A tyrosine on one helix of the target, a Dps family protein from Peptostreptococcaceae, is the landmark of this binding site. Its ring offers a broad face for packing, and its hydroxyl can form hydrogen bonds. A lysine, a phenylalanine and a serine lie along the same helix, while a second helix and the adjoining loops supply the rest of the surface.

Target sequence: MNKDLYSMINMLLWDLTVAQRNIQILHWNIKDSNFISIHEYLGQVYNALNNYIDMTAEQLRFQEEFPKGSLSDAIKNSKIPPISSSRNYSQKEVLCLAISNIIALRKAAYDIASFDNNNTEPNLISGFDEQISYYSKVLYFLRSSLLEDCN

The starting design is a minibinder of 77 residues: SELEKDLKHAEKMFKKFKKKYKKMKKGDDDDDDDDDDDPPNFTIEELQFILQLFQIDIQELKKQIREEDDDDDDDDN

Computed backbone of the complex, before any changes:
């Protein structure tokens, strides 16, 4: 496997690992929201991210590479900062943090899908195109739910 | 009031996704009245779920507005 491609896929795996737990924490700790929909939709999102963690790691295994998939690897290397689980998050905080995390995931998946170095693995690219499409749907929902701009 | 602003927002979101849902059930995307921001290609099942969520929001907000009105009437003692 190309070394740059391996690094991109592993970066997405690390970002997914941190983001999945961040979204789950936001789902647990959202407070003072009049919109039950935000809580319920985030429940769907972190479950979907768990599936994408598995799919992303399996792409490396299909190429006989080992993912660097430990929690320690993710915390050390992810570009997404982990959030605290010991506080409440307002509706605006939840939406803005979730948007930030999903933007980062979409960017990482996009960089993999747009890798053009005579890569002839169509099944690899289509798997990451699926992730990009999902992240766009999540962003549309989250941005539609905002009452104020994120700052 | 804040609850009424939130209700209007939930109703706006319901209409937004309902419009996309109706377009998909007809099977034709050439209708030009909803091309404003190129929304993602949700499936029918995804749209049904999202519509249910905003309907729950609308129901709960209407209930809270009614309860707030009832509490004001009962607090004359």
């Amino acid at each position: 496997m190309n070394k740059d491609l391996y690094s991109m896929i592993n970066m997405l795996l690390w970002d997914l690992t941190v983001a999945q737990r961040n979204i789950q924490i936001l789902h647990w700790n959202i407070k003072d929201s009049n919109f039950i929909s935000i809580h319920e939709y985030l429940g769907q999102v972190y479950n979907a991210l768990n599936n994408y963690i598995d799919m992303t790691a399996e792409q490396l295994r299909f190429q006989e590479e080992f993912p660097k998939g430990s929690l320690s690897d993710a915390i050390k290397n992810s570009k997404i900062p982990p959030i605290s689980s010991s506080r409440n998050y307002s509706q605006k905080e939840v939406l803005c943090l979730a948007i930030s995390n999903i933007i980062a995931l979409r960017k990482a998946a996009y960089d993999i899908a747009s890798f053009d170095n005579n890569n002839t693995e169509p099944n690899l690219i289509s798997g990451f195109d699926e992730q990009i499409s999902y992240y766009s749907k999540v962003l549309y929902f989250l941005r539609s739910s905002l009452l104020e701009d994120c700052n | 009031s804040e609850l009424e602003k939130d209700l209007k927002h939930a109703e706006k979101m319901f209409k937004k996704f309902k419009k996309k849902y109706k377009k998909m059930k007809k099977g034709d995307d050439d209708d030009d009245d909803d091309d404003d921001d190129d929304p993602p290609n949700f499936t029918i099942e995804e749209l049904q779920f999202i519509l249910q969520l905003f309907q729950i929001d609308i129901q709960e907000l209407k209930k809270q507005i009614r309860e707030e009105d009832d509490d004001d009437d009962d607090d004359d003692n």

All structures and binding effects here are computed estimates, and none has been tested by experiment.

The landmark tyrosine is target Y140. The binder surrounds it with K16 and F17 from helix 1, and with P39, P40 and F42 from the loop that follows. On binder helix 2, E46 pairs with target K137, while I50, L53 and F54 cover the area around target Y41 and F141, and D57 hydrogen-bonds to target I36 and S37. This design is the current lead at the outset. Each trial is built on the current lead and compared with it.

Trial 1. When it comes to I50D+L53T, predicted binding gets much worse. In the current lead, both residues project from binder helix 2, with I50 against target Y41 and F141, and L53 against target S37, E40 and Y41. The variant has no reliable modeled position on the target. A charge and a short polar side chain are probably poor partners for this aromatic patch, though their effects cannot be separated. Neither is kept.

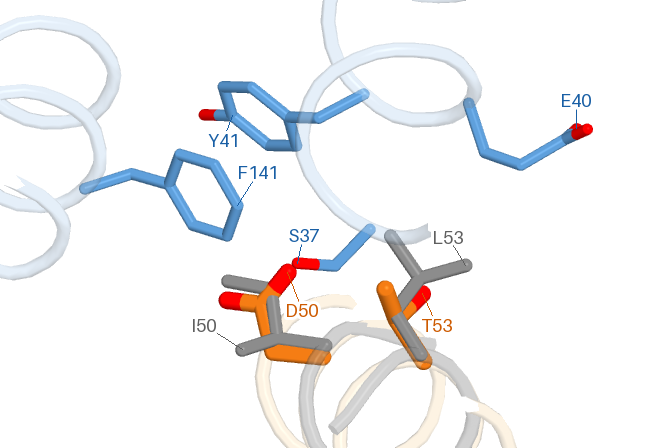
Binder I50D+L53T laid onto the earlier design's pose, with old side chains in gray, new ones in orange, and target S37, E40, Y41 and F141 in blue. The close-ups each come from a single predicted structure, whose polar contacts are dashed; the discussion ignores those that don't recur across predictions.

Trial 2. A quick pass on D37E: it seems binding-neutral in the prediction. Binder D37, in the loop, only grazes target Y140, and the glutamate finds no consistent partner. Lengthening a peripheral side chain while preserving its charge apparently changes little. The current lead keeps D37.

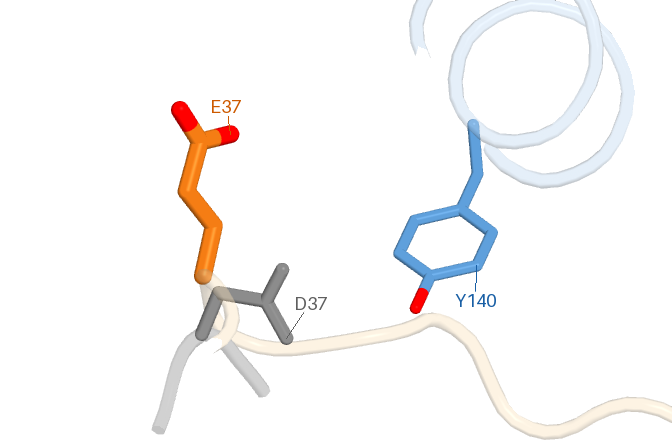
Binder D37E, shown with target Y140.

Trial 3. Swapping in E46Y is expected to leave a far weaker binder. On binder helix 2, E46 lies against target K137 and forms a salt bridge with it. With tyrosine there, the binder cannot be placed with confidence. A neutral ring cannot replace the charge pairing, and its bulk may add to the cost, so E46 stays.

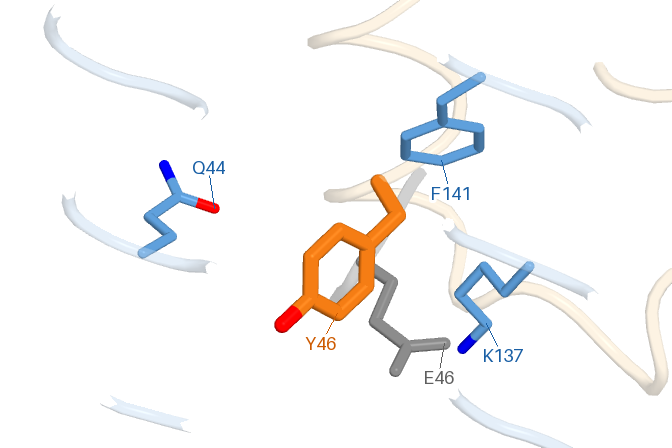
Binder E46Y, shown with target Q44, K137 and F141.

Trial 4. After K16L+L61S, modeled binding deteriorates sharply. On binder helix 1, K16 rests on target Y140 and hydrogen-bonds to target S144, whereas leucine preserves only the packing. On helix 2, shrinking L61 to serine all but removes a contact with target N34. Binder H9 also shifts its hydrogen bond from the backbone of target S144 to that of S145. Either substitution could be responsible, and both are dropped.

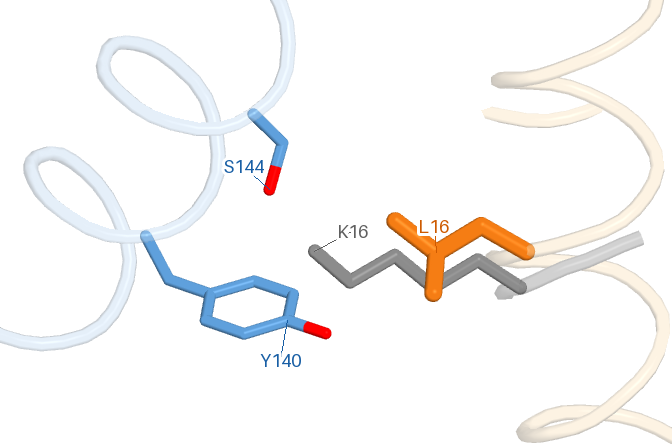
Binder K16L, shown with target Y140 and S144.

Trial 5. Now, when it comes to P39A+E60N, predicted binding gets better. In the binder loop, alanine meets target Y140 as proline does, and on helix 2, asparagine takes over the glutamate's contact with target I36. Binder K20 now reaches target Y140, while binder I50 loses touch with target Y41. These contacts do not clearly explain the gain. A freer loop backbone or less negative charge on a very acidic binder might help, but neither substitution can be credited alone. Both are carried forward in the current lead.

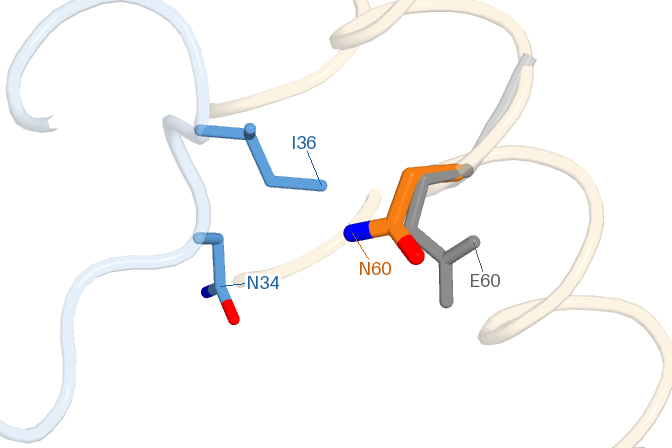
Binder E60N, shown with target N34 and I36.

Trial 6. A quick pass on I50Y: it seems to hurt predicted binding badly. Binder I50 touches target F141, and the tyrosine retains that contact while adding packing and a hydrogen bond to target Y41. The extra contacts do not account for the loss. One possibility is that taking a hydroxyl out of water and into this aromatic patch costs more than its hydrogen bond returns. I50 stays.

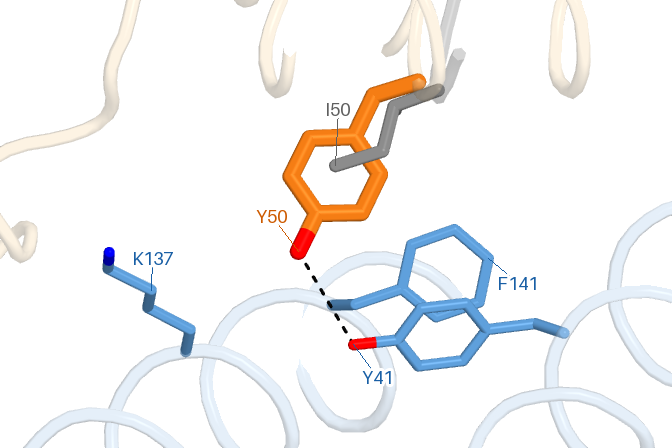
Binder I50Y, shown with target Y41, K137 and F141.

Trial 7. Swapping in L53Y+D57L is predicted to leave a much weaker binder. On binder helix 2, D57 hydrogen-bonds to target S37 and to the backbone of I36 and S37. These residues begin a target helix, where free backbone NH groups suit a carboxylate. A leucine side chain cannot make such bonds and instead meets target L147. Binder Y53 gives up the contacts of L53 with target E40 and Y41, lying against S37, I38, F141 and S145 in a shifted pose. A lost polar anchor and added bulk may both contribute, and the pair is discarded.

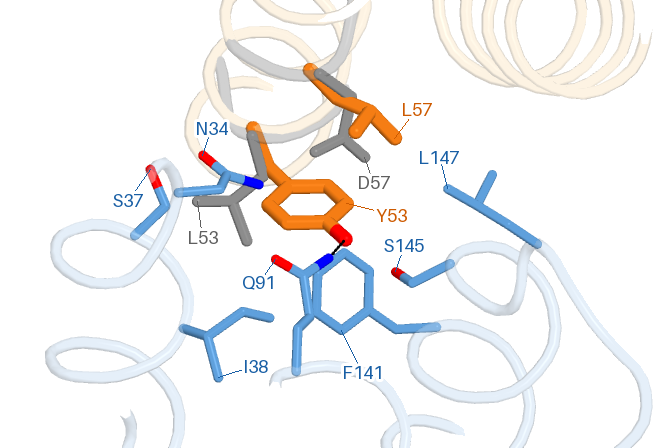
Binder L53Y+D57L, with the old binder laid onto the new pose beside target N34, S37, I38, F141, S145 and L147.

Trial 8. After M13A, computed binding remains comparable. On binder helix 1, M13 leans on target S144, which alanine hardly reaches. Binder F17 picks up a contact with that serine, and binder H9 gains target S145 while losing F35. The methionine's long nonpolar chain therefore seems to contribute little. The current lead is unchanged.

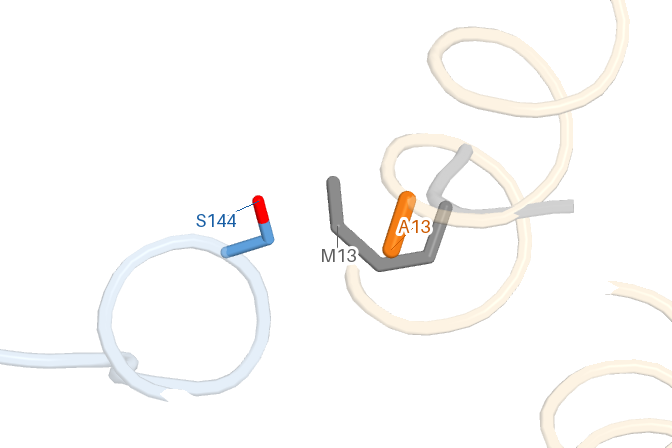
Binder M13A, shown with target S144.

Trial 9. When it comes to K20Y+L53Y, predicted binding gets far worse. In the current lead, binder K20 lies on target Y140, and binder L53 fits against target S37, E40 and Y41. The variant yields no trustworthy arrangement of the complex. L53Y is shared with trial 7, which suggests that a large ring fits poorly there, although neither trial isolates it. Both substitutions are set aside.

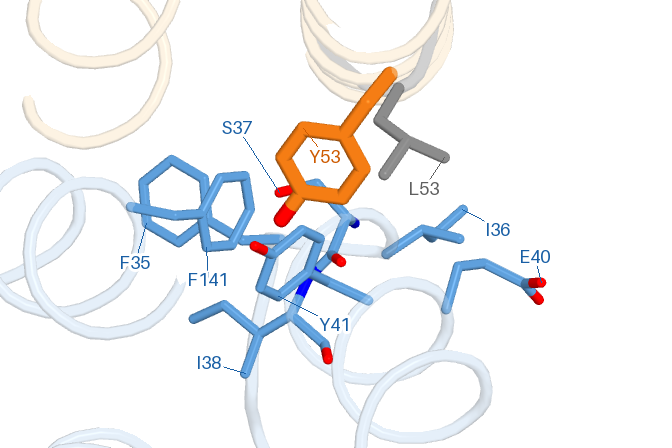
Binder L53Y laid onto the earlier design's pose, among target residues including S37, E40, Y41 and F141.

Trial 10. A quick pass on Q64K: it looks neutral for modeled binding. Binder Q64, on helix 2, just brushes target N34, and lysine forms a hydrogen bond to it. At the rim of an interface, water competes for such bonds, which may be why this one brings no clear benefit. Q64 is retained.

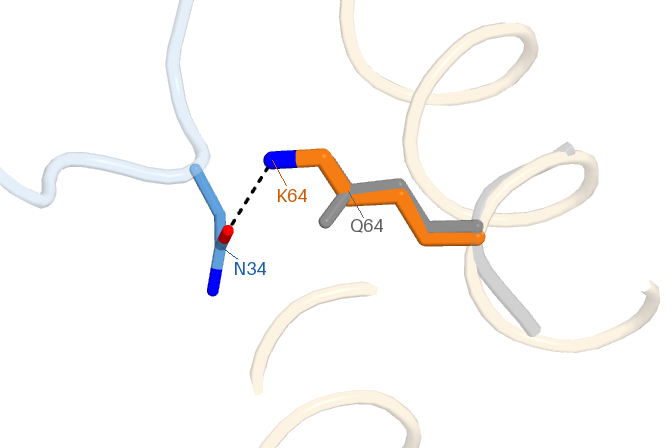
Binder Q64K, shown with target N34.

Trial 11. Swapping in A10W+I50Y is expected to weaken binding greatly. On binder helix 1, A10 scarcely meets target F35, whereas tryptophan spreads across target F35, I38 and S145. Binder Y50 again contacts target Y41 as well as F141. Meanwhile, binder D6 loses its hydrogen bond to target N34, and binder H9 leaves target F35. The tryptophan may crowd its neighbors, but I50Y alone already carries a large penalty, so the effect of A10W is unresolved. Neither is kept.

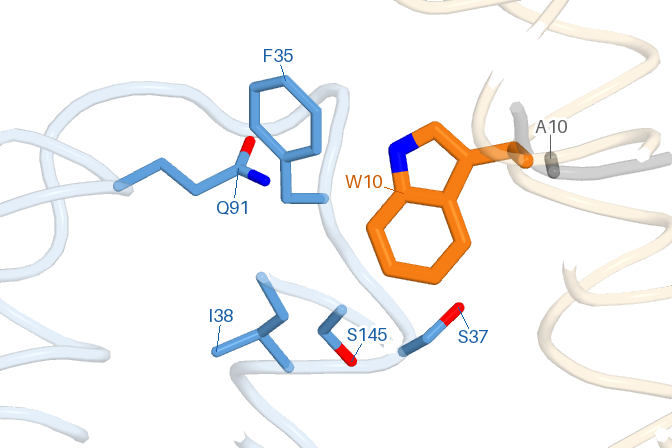
Binder A10W, shown with target F35, S37, I38, Q91 and S145.

Trial 12. After F17E, predicted binding deteriorates severely. On binder helix 1, F17 sits against target Y140. Glutamate still touches that tyrosine and even hydrogen-bonds to it, but binder K16 and K20 both come away from the ring, and K16 loses its bond to target S144. The phenylalanine probably supports a cluster of packed side chains that a carboxylate disrupts. F17 stays.

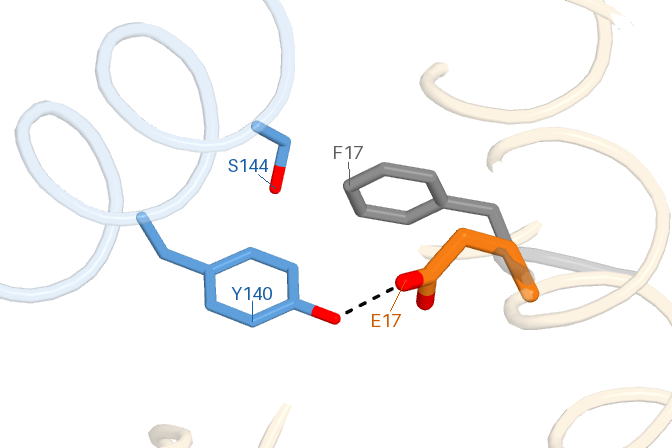
Binder F17E, shown with target Y140 and S144.

Trial 13. Now, when it comes to F42Q, modeled binding gets much worse. From the binder loop, F42 presses against target K137 and Y140. Glutamine only skims them, and binder K20 also loses target Y140. A flexible amide seems a poor replacement for a ring that can cover both a tyrosine and the hydrocarbon stem of a lysine. The current lead keeps F42.

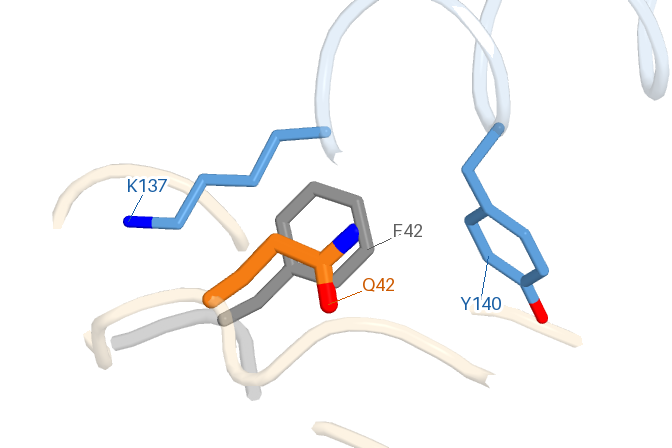
Binder F42Q, shown with target K137 and Y140.

Trial 14. A quick pass on D6Q: it seems to leave predicted binding about level. On binder helix 1, D6 hydrogen-bonds to target N34 and touches F35. Glutamine does both and also reaches target L147, while binder N60 and Q64 gain hydrogen bonds to target N34. Once more, added contacts along this edge appear to be worth little, and D6 remains.

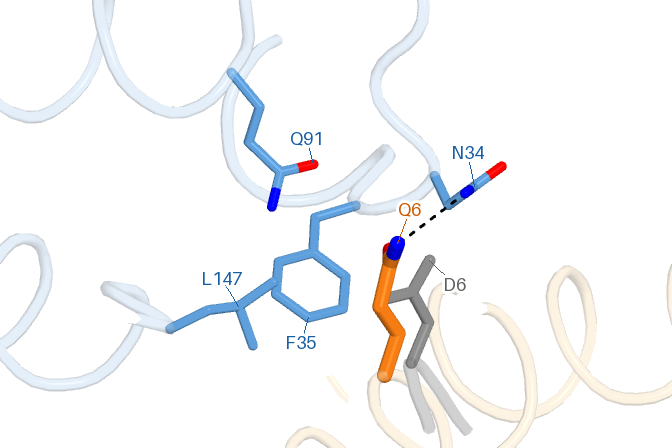
Binder D6Q, shown with target N34, F35, Q91 and L147.

Trial 15. Swapping in D6K+K16Q is predicted to leave a weaker binder. Binder K6 preserves the hydrogen bond to target N34 and lies against N34, F35 and L147. Binder Q16 hydrogen-bonds to target Y140, but gives up the lysine's packing on that ring and its bond to target S144. That bond also disappears in trial 4, making position 16 a plausible cause, though each trial includes another substitution. The pair is not adopted.

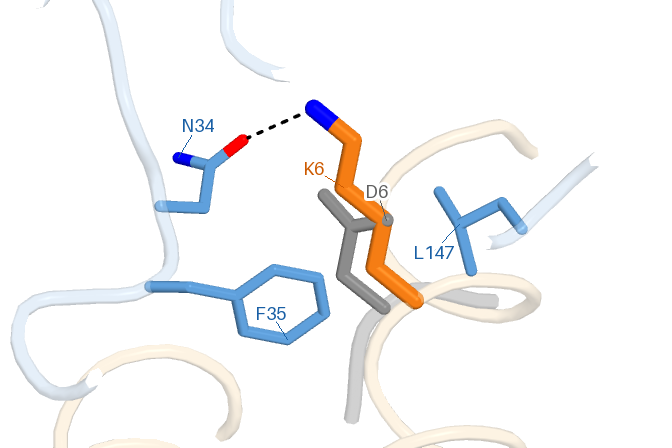
Binder D6K, shown with target N34, F35 and L147.

Trial 16. After F17L+D57E, computed binding deteriorates steeply. The substitutions alter both the binder ring that meets target Y140 and the carboxylate that bonds to target I36 and S37. No dependable pose emerges, so the new contacts are unknown. Both changes look conservative, but leucine lacks a flat aromatic face, and glutamate's extra carbon could misalign the hydrogen bonds. Either might explain the loss, and neither is kept.

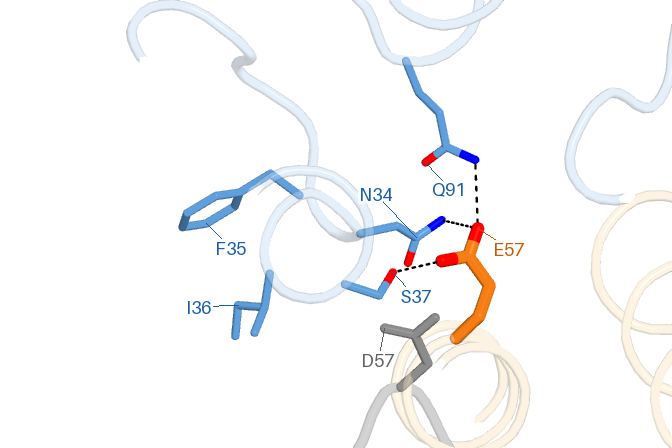
Binder D57E, shown with target N34, F35, I36, S37 and Q91.

Trial 17. When it comes to I50F, predicted binding stays about where it is. Binder F50 keeps the isoleucine's contact with target F141 and adds target Y41, which binder L53 gives up. Compare trial 6, where tyrosine is very costly in the same background. The two rings differ only by a hydroxyl, so that group, through its polarity or extra reach, is the likely source of the penalty. The current lead keeps I50.

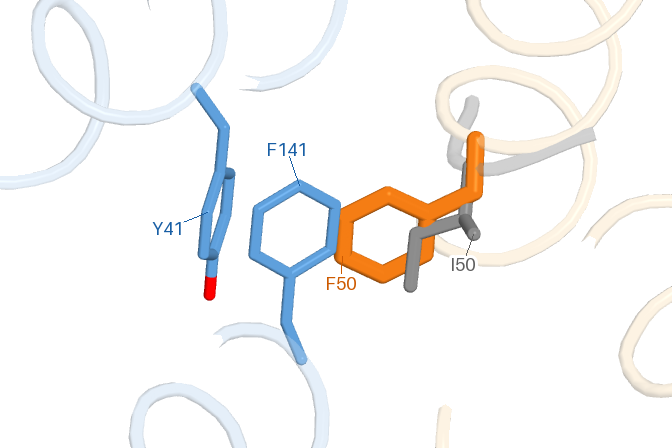
Binder I50F, shown with target Y41 and F141.

Trial 18. A quick pass on M13N: it seems to help predicted binding. Like methionine, binder N13 rests against target S144, but it also hydrogen-bonds to that residue's backbone. Binder H9 loses its contact with target F35, as it does with M13A. Since alanine is neutral here, the gain probably comes from the well-placed amide more than from reduced size. M13N joins the current lead.

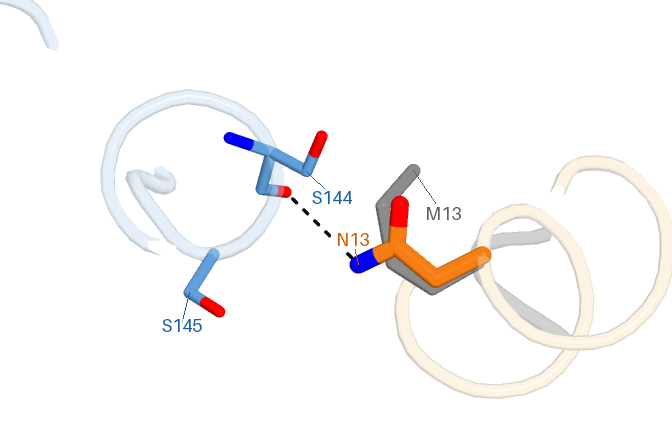
Binder M13N, shown with target S144 and S145.

The best design overall carries M13N+P39A+E60N. It is predicted to bind far better than the starting design, and its interface is modeled with confidence.

Final sequence: SELEKDLKHAEKNFKKFKKKYKKMKKGDDDDDDDDDDDAPNFTIEELQFILQLFQIDIQNLKKQIREEDDDDDDDDN

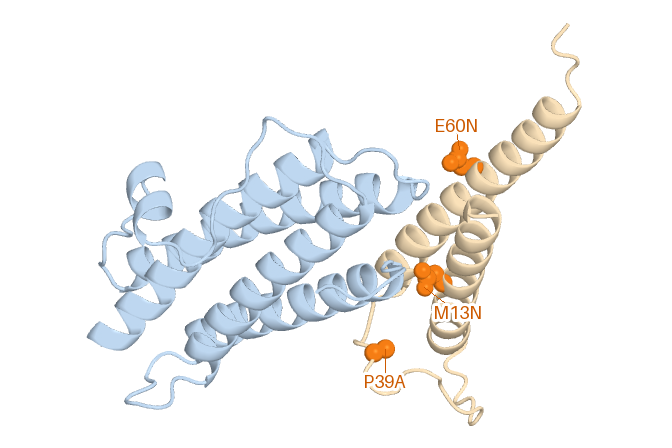
The whole final complex, with the target in pale blue, the binder in pale orange, and the side chains changed by M13N+P39A+E60N as orange spheres.

Against this target, the predictions favor a binder that wraps target Y140 in aromatic rings and hydrocarbon chains. Binder F17 and F42 are central to that cover, with K16, K20, A39 and P40 around them. The patch at target Y41 and F141 favors nonpolar partners: isoleucine or phenylalanine at binder position 50 and, judging only from paired substitutions, leucine at 53.

The favored polar residues each have a specific partner. Binder E46 pairs with target K137, and binder N13 bonds to the backbone of target S144. Paired substitutions also support keeping binder K16 for target S144, and binder D57 for the helix start at target I36 and S37. Binder A39 and N60 are favored together, with their separate roles unknown.

The predictions argue against glutamate at binder position 17, glutamine at 42, and tyrosine at 46, 50 and probably 53. Extra contacts around target N34 bring little, and a new hydrogen bond is most promising where it leaves the packing on the target's aromatic rings undisturbed.